# Reading an antibody interface with a CarD-like/TRCF domain-containing protein

The target is a CarD-like/TRCF domain-containing protein from Lachnospiraceae: MFQKKQYIYSETQGVCRVDNIVTLKTKKRAPVQYYVLQSVFEPQQVSYIPVSGHKVELRELFSTEEAKRLDKSELAKKDYKIQDAVDFVLNREKGKDGTSN

The starting antibody Fv, numbered sequentially along each chain: VH: EVQLLESGGGLVQPGGSLRLSCAASGFEVELSTISWVRQAPGKGLEWVSSILGLFGTTYYADSVKGRFTISRDNSKNTLYLQMNSLRAEDTAVYYCARYRNPDLDEYSNMIVWGQGTTVTVSS VL: QAVLTQPASLSASPGASASLTCTLRSGISIGGVFTYWYQQKPGSPPQYLLRYRGGLVKQQGSGVPSRFSGSKDASANAGILLISGLQSEDEADYYCMIMQEYSLVFGGGTKLTVL

Here is the predicted structure of the unmutated complex.
């Protein structure tokens, strides 16, 4: 189970932050726990994903060693989410003033 | 099937008020980011306002801040746009649009638009 | 503060290709954002076509033909919508959009005529 404020990797969104874990209950259903995920690269994209039974694979963010191996790889060239995660883990800013390189 | 249906448009005088509705089906408005986007006659698309997710944080274009209020009623699965102090430049077709969260749906319906409702501000 | 600029019109022959540009101004790199594309026919709402950021990841709308594709021109700081094998039904207005923080920014639109 991921923790609040943890950065993780979503197979559909790439790098996300777990902003919160909330429990939602409707009148007719048992309470369901949700991750509240915010996309790092598109902050307007906030997702509510069940903690269990989610259809989309969520995983821990790449280690520094894994990021170094993936950097500029053929896989990262084919999938922007992978290179984004590499750049994030290796602390490559899109510029000090928020611009991309 | 995901659908959005706008209503509440009409003819109104400058300075008047109007409330638009956006009825949603096939998804929960409480768990979505939904926007109002308008299009003046013969012109392009212009963002008006958005309401985000469970906490319902709202954002507005500068041109409508202080005059327009976006809200929703989760029990009716309906989004609203309260438009006050209307001006001639607010004349447009108003659309609601939902930006799909790819983590909640197996189908690739990224963005869904409603059919639009027409607002005319004229003397 | 971002501004997206599209040419007002473009003409191309049936069967040819059209390259619709969406130039981003005001200090933001096109490489750092998704470029969203919409098609709008007269009297109808816009319809989502696709979005593009990089690589080969497909993010087409449901039912959008594979002859529609996205790319970018980093030197011009522009997103590109490529339509190959043009058909008469492709005649429409095309809008690009980006998300800037919590705002949506639309281009002015391009009217594509298929002659």
């Amino acid at each position: 189970m991921f923790q609040k404020k943890q950065y993780i990797y979503s197979e559909t969104q790439g790098v996300c932050r777990v902003d919160n874990i909330v429990t939602l209950k409707t009148k007719k259903r048992a309470p369901v726990q949700y991750y509240v995920l915010q996309s790092v690269f598109e902050p307007q994209q906030v997702s509510y994903i069940p903690v269990s039974g989610h259809k989309v694979e969520l995983r821990e963010l790449f280690s520094t060693e894994e990021a170094k191996r993936l950097d500029k790889s053929e896989l990262a060239k084919k999938d922007y989410k992978i290179q984004d995660a590499v750049d994030f883990v290796l602390n490559r800013e899109k510029g000090k003033d928020g611009t991309s390189n | 099937e995901v659908q959005l249906l706008e209503s509440g448009g009409g003819l109104v005088q400058p300075g008047g008020s109007l409330r638009l509705s956006c009825a949603a089906s096939g998804f929960e408005v409480e768990l979505s980011t939904i926007s109002w986007v308008r299009q003046a006659p013969g012109k392009g698309l212009e963002w008006v306002s958005s309401i985000l997710g469970l906490f319902g944080t709202t954002y507005y274009a500068d041109s409508v801040k202080g005059r327009f209020t976006i809200s929703r009623d989760n029990s009716k699965n309906t989004l609203y746009l309260q438009m006050n102090s209307l001006r001639a430049e607010d004349t447009a077709v108003y659309y609601c649009a939902r930006y799909r969260n790819p983590d909640l749906d197996e189908y690739s319906n990224m963005i869904v638009w409603g059919q639009g409702t027409t607002v005319t501000v004229s003397s | 503060q971002a501004v997206l600029t599209q040419p007002a019109s473009l003409s191309a022959s049936p069967g040819a290709s059209a390259s619709l540009t969406c130039t981003l101004r005001s200090g933001i790199s096109i490489g750092g954002v998704f470029t969203y594309w919409y098609q709008q026919k007269p009297g109808s709402p816009p319809q989502y076509l696709l979005r593009y950021r990089g690589g080969l990841v497909k993010q087409q709308g449901s039912g959008v033909p594979s002859r529609f594709s996205g790319s970018k021109d980093a030197s011009a700081n522009a997103g590109i919508l490529l339509i190959s094998g043009l058909q008469s039904e492709d005649e429409a207005d095309y809008y690009c959009m980006i998300m800037q923080e919590y705002s949506l920014v639309f281009g002015g639109g391009t009217k594509l005529t298929v002659l």

Nothing here is measured experimentally; all structures and binding effects are computational predictions.

## The target's strands and the loops beside them

Step 1, heavy L54I + heavy F55L + light E101W, outperforms the starting design in silico by a wide margin. In CDR-H2, heavy Ile54 keeps the packing and backbone hydrogen bond with target Tyr48 while trading target Leu24 for Val22 and Val36. Heavy Phe55 only grazed target Asn20, whereas leucine rests against target Asp19, Val36 and Val46. The pose shifts, adding hydrogen bonds from the heavy Leu31 backbone to target Tyr48 and from heavy Ser50 to target Gln44. Light Trp101 makes little contact. Aliphatic side chains plausibly suit these valine-rich strands, though no edit is isolated. All three carry forward in the current lead.

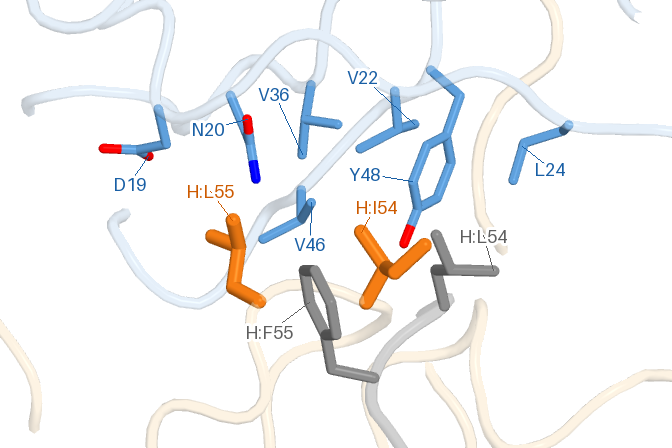
Heavy L54I + heavy F55L near target Val22, Val36, Val46 and Tyr48, with old side chains gray, new ones orange and target residues blue. The close-ups each come from a single predicted structure, whose polar contacts are dashed; only those that persist from model to model count as bonds in the text.

Step 2, heavy L104P + heavy D105G + light W101G, underperforms the current lead in silico. In CDR-H3, heavy Pro104 packs against target Glu11, Thr12, Lys55 and Val56, where leucine hardly made contact, and neither glycine engages much. But the antibody moves, losing the heavy Leu31 bond to target Tyr48 and some CDR-H2 packing. The new contacts apparently fail to compensate.

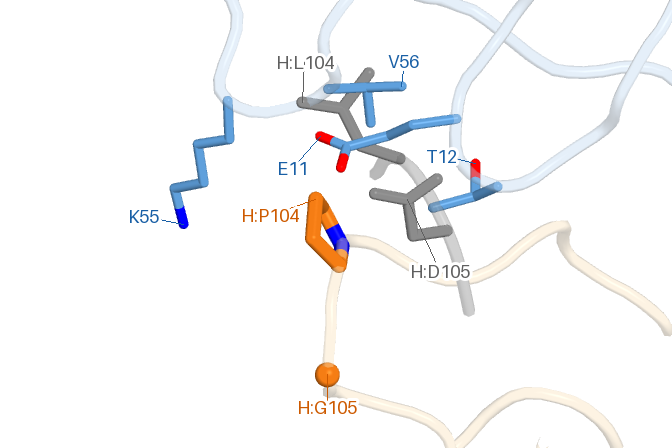
Heavy L104P + heavy D105G near target Glu11, Thr12, Lys55 and Val56, with the old binder laid onto the new pose.

With heavy L104I + heavy Y107D + light F34R, step 3 underperforms badly in silico. The edits remove the aromatic rings that meet target Thr12 (heavy Tyr107) and target Tyr80 (light Phe34, in CDR-L1). Charged groups may be poor substitutes for that packing, but the variant cannot be placed reliably, so its contacts are unknown.

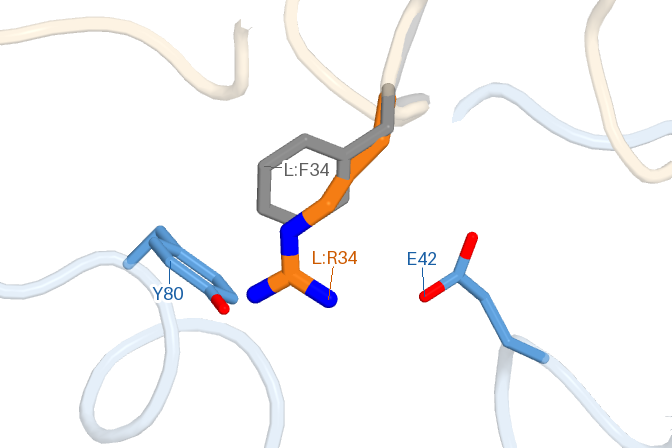
Light F34R near target Glu42 and Tyr80, with the variant laid onto the earlier pose.

Step 4 edits CDR-L3 with light M99F + light Y102I + light L104T and underperforms in silico. Light Met99 spans target Glu42, Pro43 and Gln44, while phenylalanine reaches only the last. Light Ile102 lacks the earlier backbone hydrogen bond to target Gln44, and light Thr104 lets go of that residue too, as does the heavy Ser50 hydrogen bond in the shifted pose. A looser hold on this target loop is the likely cost.

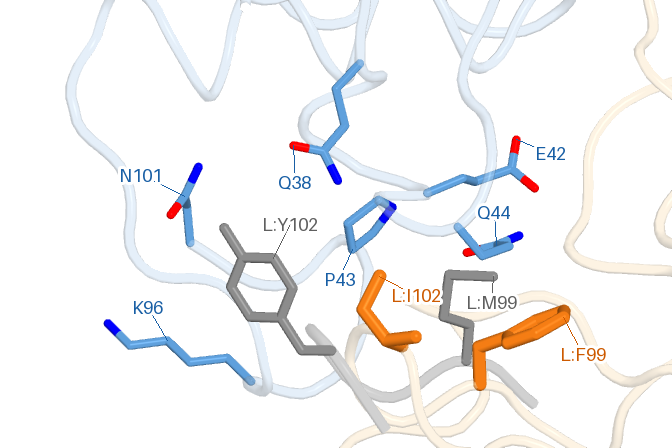
Light Y102I + light M99F beside target Glu42, Pro43 and Gln44.

## Around target Tyr48

Step 5, heavy L31W + heavy I54W + light Q100S, underperforms in silico. Heavy Trp31, in CDR-H1, preserves leucine's contacts with target Leu24 and Tyr48. Heavy Trp54 exchanges target Val36 for Leu24, and light position 100 has no lasting contact either way. Such small differences do not clearly explain the result.

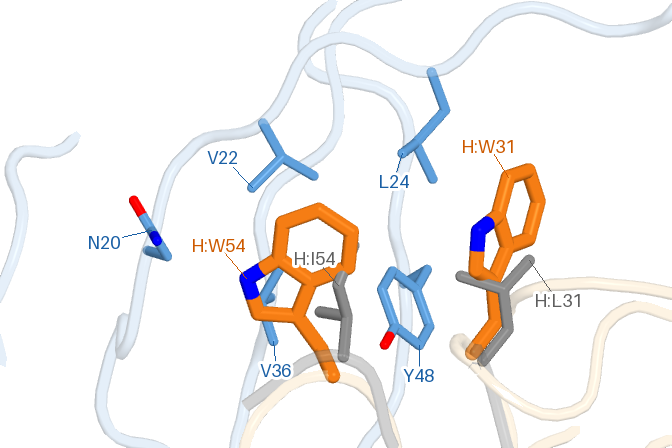
Heavy I54W + heavy L31W among target Val22, Leu24, Val36 and Tyr48.

In step 6, heavy L31Y + heavy I54W + heavy L55I roughly matches the current lead in silico. Heavy Tyr31 keeps the old contacts. This time heavy Trp54 covers both target Leu24 and Val36 but loses its backbone bond to target Tyr48, while heavy Ile55 swaps target Val36 for Gln38. The patch seems able to accommodate large rings without rewarding them, and the edits are not kept.

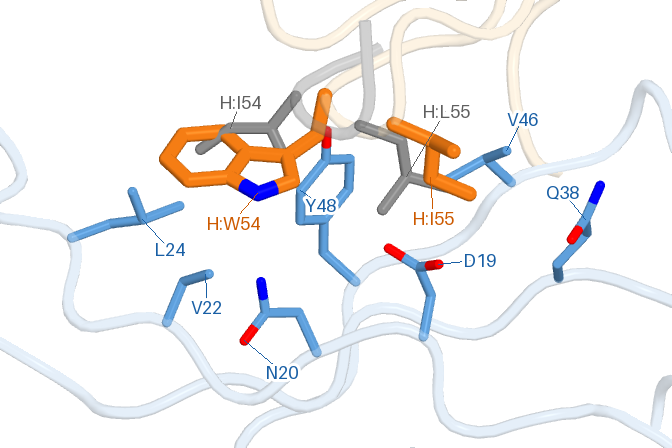
Heavy I54W + heavy L55I near target Asp19, Leu24, Gln38, Val46 and Tyr48.

## Target Tyr80 and the Glu42 to Gln45 loop

Step 7 brings heavy T33S + light V57F + light W101Q, which underperforms in silico. Heavy Ser33, in CDR-H1, retains threonine's hydrogen bond to the target Gln44 backbone. Light Phe57, in CDR-L2, extends from target Tyr80 to Lys78 and Asp79, and light position 101 still only brushes target Pro43. Meanwhile heavy Leu52 loses target Val46 and heavy Leu55 loses target Val36, which may outweigh the wider light-chain contact.

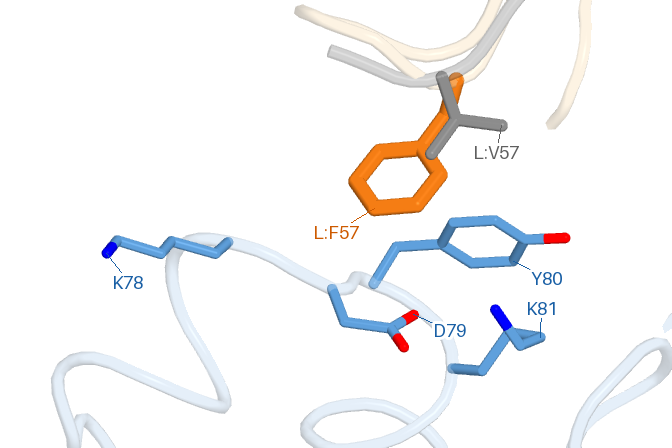
Light V57F beside target Lys78, Asp79 and Tyr80.

Heavy T33L + light V33E + light V57L, step 8, underperforms by a large margin in silico. Leucine at heavy 33 has no hydroxyl to offer the target Gln44 backbone, which is one possible cause. In the current lead, light Val33 has no stable contact and light Val57 lies against target Tyr80. No trustworthy pose emerges to show what their replacements do.

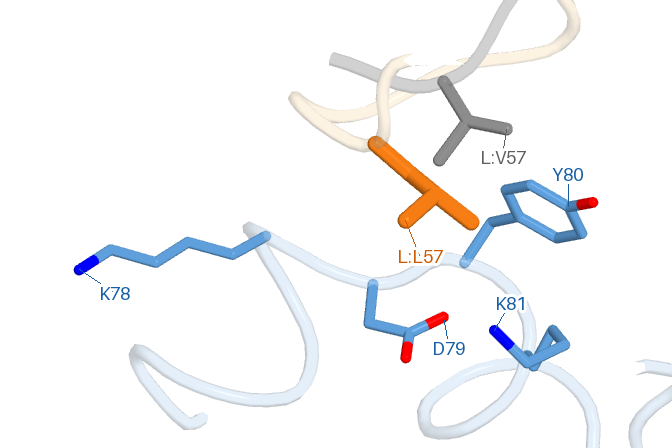
Light V57L with target Lys78, Asp79, Tyr80 and Lys81.

Step 9, heavy I54T + heavy L55I + light R51E, underperforms in silico. The light framework residue Arg51 forms a salt bridge with target Glu42, and the edit puts like charges together instead. The pose shifts and light Lys58 takes over the pairing. In addition, the smaller, polar heavy Thr54 only skims the strands, and heavy Ile55 keeps just target Asp19. Both repulsion and lost hydrophobic packing could contribute.

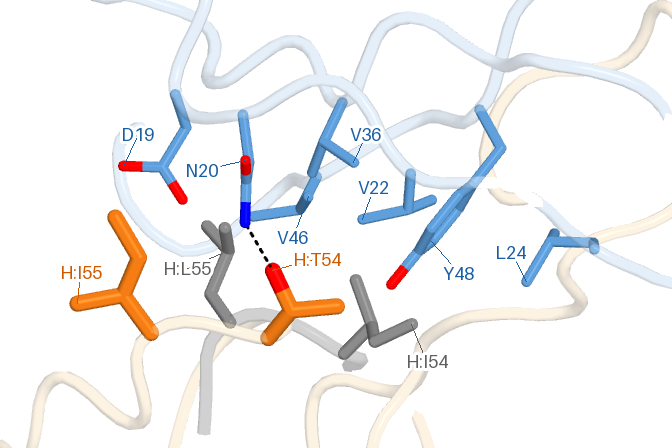
Heavy I54T + heavy L55I facing target Asp19, Val22, Val36, Val46 and Tyr48.

At step 10, light M99W + light Q100L + light W101G underperforms in silico. Like phenylalanine before it, light Trp99 holds target Gln44 but gives up Glu42 and Pro43; the other edited residues make little or no contact. As the antibody repositions, heavy Leu31 and Thr33 lose their hydrogen bonds. A rigid ring at light 99 may fit this loop less well than a flexible chain.

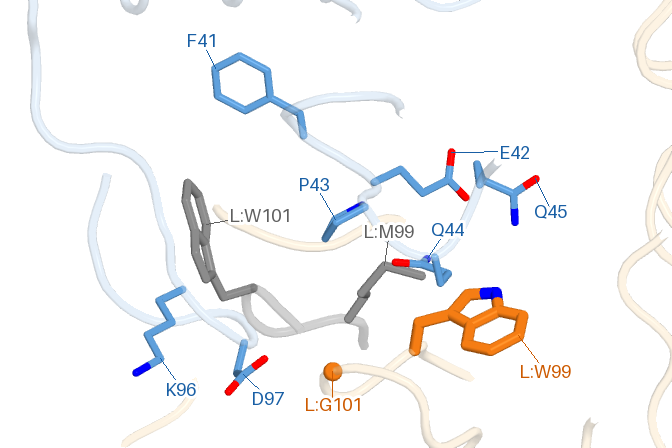
Light M99W + light W101G along target Glu42, Pro43, Gln44 and Gln45.

Step 11 combines heavy L31F + light F34Q + light Y36M and greatly underperforms in silico. Light Met36 cannot reproduce tyrosine's hydrogen bond to target Glu42, and the light Arg51 salt bridge disappears in the altered pose. Light Gln34 leaves target Tyr80 to hydrogen-bond with target Glu42 and Gln45, and heavy Phe31 stops packing against target Tyr48. Light Arg53 now pairs with target Glu42, but the replacement partners seem not to equal the original arrangement.

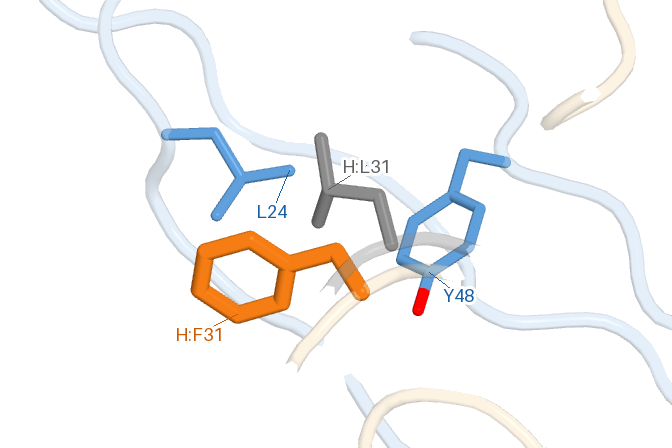
Heavy L31F next to target Leu24 and Tyr48.

## The heavy-chain loops along target Gln44 to Tyr48

For step 12, heavy G53Y + heavy L104V + heavy D105H underperforms severely in silico. None of the original residues makes much contact, and the variant has no dependable pose. Heavy Gly53 sits close to target Tyr48, so a ring there might crowd the interface or distort CDR-H2, but this is conjecture.

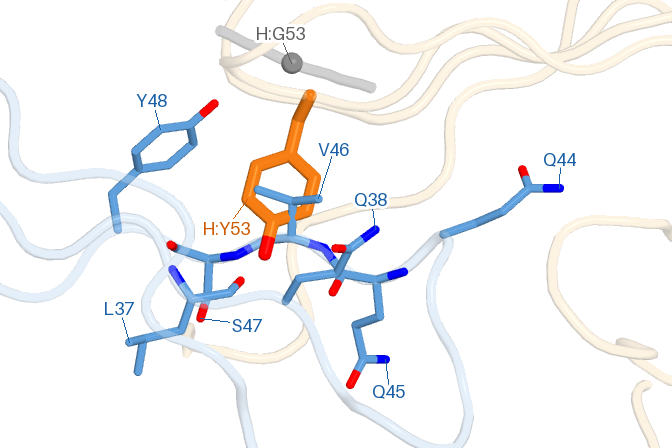
Heavy G53Y near target Val46, Ser47 and Tyr48, with the variant laid onto the earlier pose.

Step 13, heavy T33N + light I28T + light R51K, underperforms in silico. Heavy Asn33 hydrogen-bonds to the backbone of target Val46 instead of Gln44, and light Thr28 loses isoleucine's packing with target Asp97. Light Lys51 maintains the salt bridge to target Glu42, so preserving that charge pair is not enough to offset the other changes.

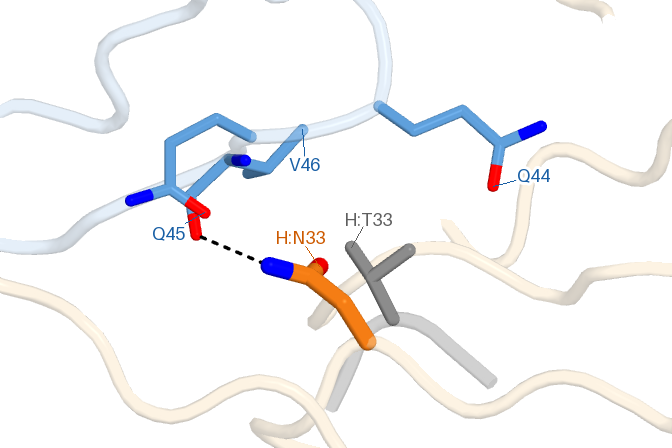
Heavy T33N beside target Gln44, Gln45 and Val46.

In step 14, heavy T33D + heavy Y99G + heavy N101Y underperforms heavily in silico. The complex is too uncertain to read new contacts from. Aspartate would place a charge where threonine bonds to the target backbone. Glycine removes a CDR-H3 ring near target Gln45, and heavy Tyr101 adds bulk near target Val46 and Tyr48. Any of these could be disruptive.

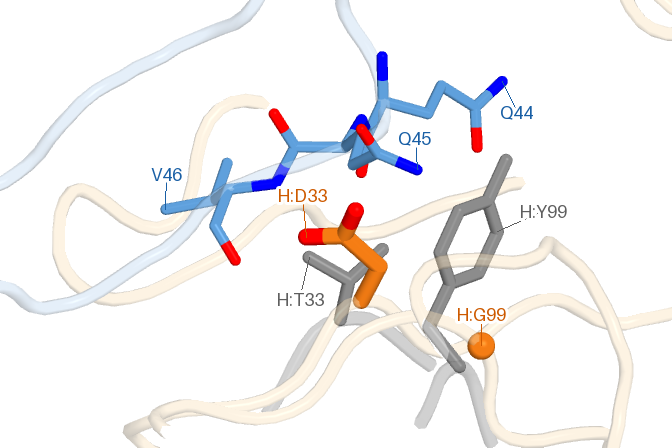
Heavy T33D + heavy Y99G near target Gln44, Gln45 and Val46, with the variant laid onto the earlier pose.

Heavy L31M + heavy Y99V + light G32L, step 15, underperforms by a long way in silico. Heavy Met31 still meets target Leu24 and Tyr48, but its backbone hydrogen bond is absent in the shifted pose. Heavy Val99 loses tyrosine's faint contact with target Gln45, while light Leu32 gains target Lys94. Heavy Tyr99 may matter more than its contacts suggest, perhaps by supporting the shape of CDR-H3.

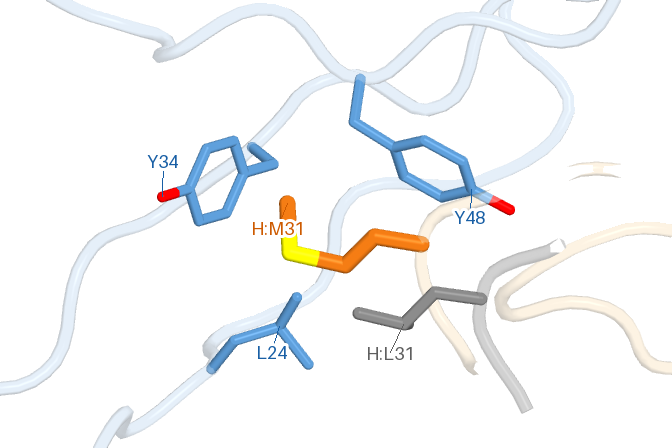
Heavy L31M with target Leu24, Tyr34 and Tyr48.

Step 16, heavy E30T + heavy I54P + heavy Y99V, strongly underperforms in silico. Proline restricts the backbone and has no amide hydrogen to donate, and heavy Pro54 retains only target Val36. The backbone bonds from heavy positions 31 and 54 to target Tyr48 vanish, and heavy Thr30 loses a glancing contact there. Heavy Val99 still grazes target Gln45, though the missing ring may share the blame.

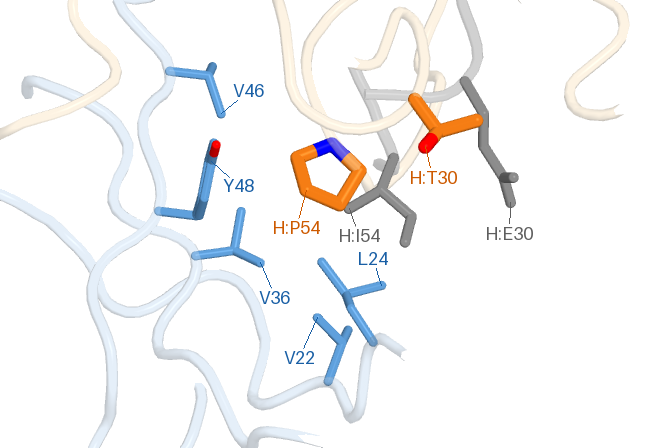
Heavy I54P + heavy E30T near target Val22, Val36 and Tyr48.

## CDR-L3 and CDR-H3

Step 17, heavy P102E + light L56S + light M99Q, outperforms the current lead in silico, and its edits are kept. Light Gln99 gives up target Pro43 but preserves packing with target Glu42 and Gln44, adding a hydrogen bond to the latter's backbone. Glutamine offers roughly methionine's reach with a polar tip, which plausibly suits this loop. Heavy 102 and light 56 lack stable contacts before and after, yet nearby heavy Leu104 and Asp105 now meet target Tyr48 and Pro50, respectively. Removing proline may let CDR-H3 settle differently, so glutamine cannot take sole credit.

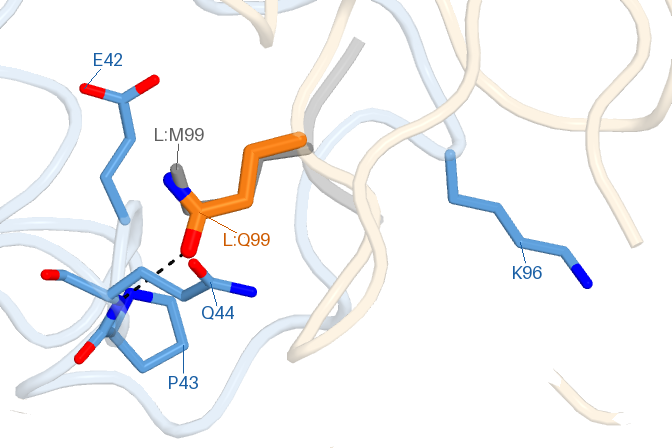
Light M99Q beside target Glu42, Pro43 and Gln44.

## The interface as a whole

The best design combines steps 1 and 17 and far outperforms the start in silico, with moderate confidence in its modelled interface: VH: EVQLLESGGGLVQPGGSLRLSCAASGFEVELSTISWVRQAPGKGLEWVSSILGILGTTYYADSVKGRFTISRDNSKNTLYLQMNSLRAEDTAVYYCARYRNEDLDEYSNMIVWGQGTTVTVSS VL: QAVLTQPASLSASPGASASLTCTLRSGISIGGVFTYWYQQKPGSPPQYLLRYRGGSVKQQGSGVPSRFSGSKDASANAGILLISGLQSEDEADYYCMIQQWYSLVFGGGTKLTVL

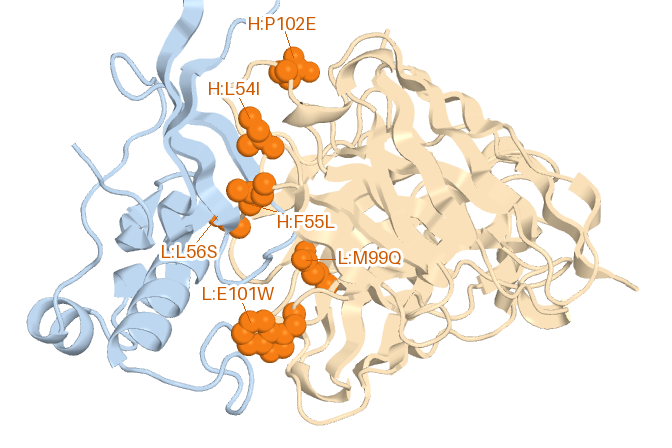
The whole final complex, with the target pale blue, the binder pale orange and side chains that differ from the start as orange spheres.

Because every step changes several residues, preferences at single positions remain inferences. On the target's strands, the predictions favor medium-sized aliphatic side chains: heavy Leu31, Leu52, Ile54 and Leu55 covering target Val22, Leu24, Val36, Val46 and Tyr48, with backbone hydrogen bonds to that tyrosine intact.

At the neighboring loop, they favor well-placed polar groups. Target Glu42 takes a positive charge from light Arg51 and a hydroxyl from light Tyr36. Target Gln44 takes small hydroxyl side chains at heavy 33 and 50 and a flexible amide at light 99, while target Gln45 pairs with heavy Tyr99 and Tyr107. On the helical surface, aromatic light Phe34 meets target Tyr80, and light Arg53 pairs with target Asp84.

The predictions disfavor variants with rings at light 99, an acid at light 51, threonine or proline at heavy 54, or replacements for heavy Thr33, heavy Tyr99 or light Phe34. They also give little reason to pursue new contacts at the rim when these loosen the hold on target Gln44 and Tyr48.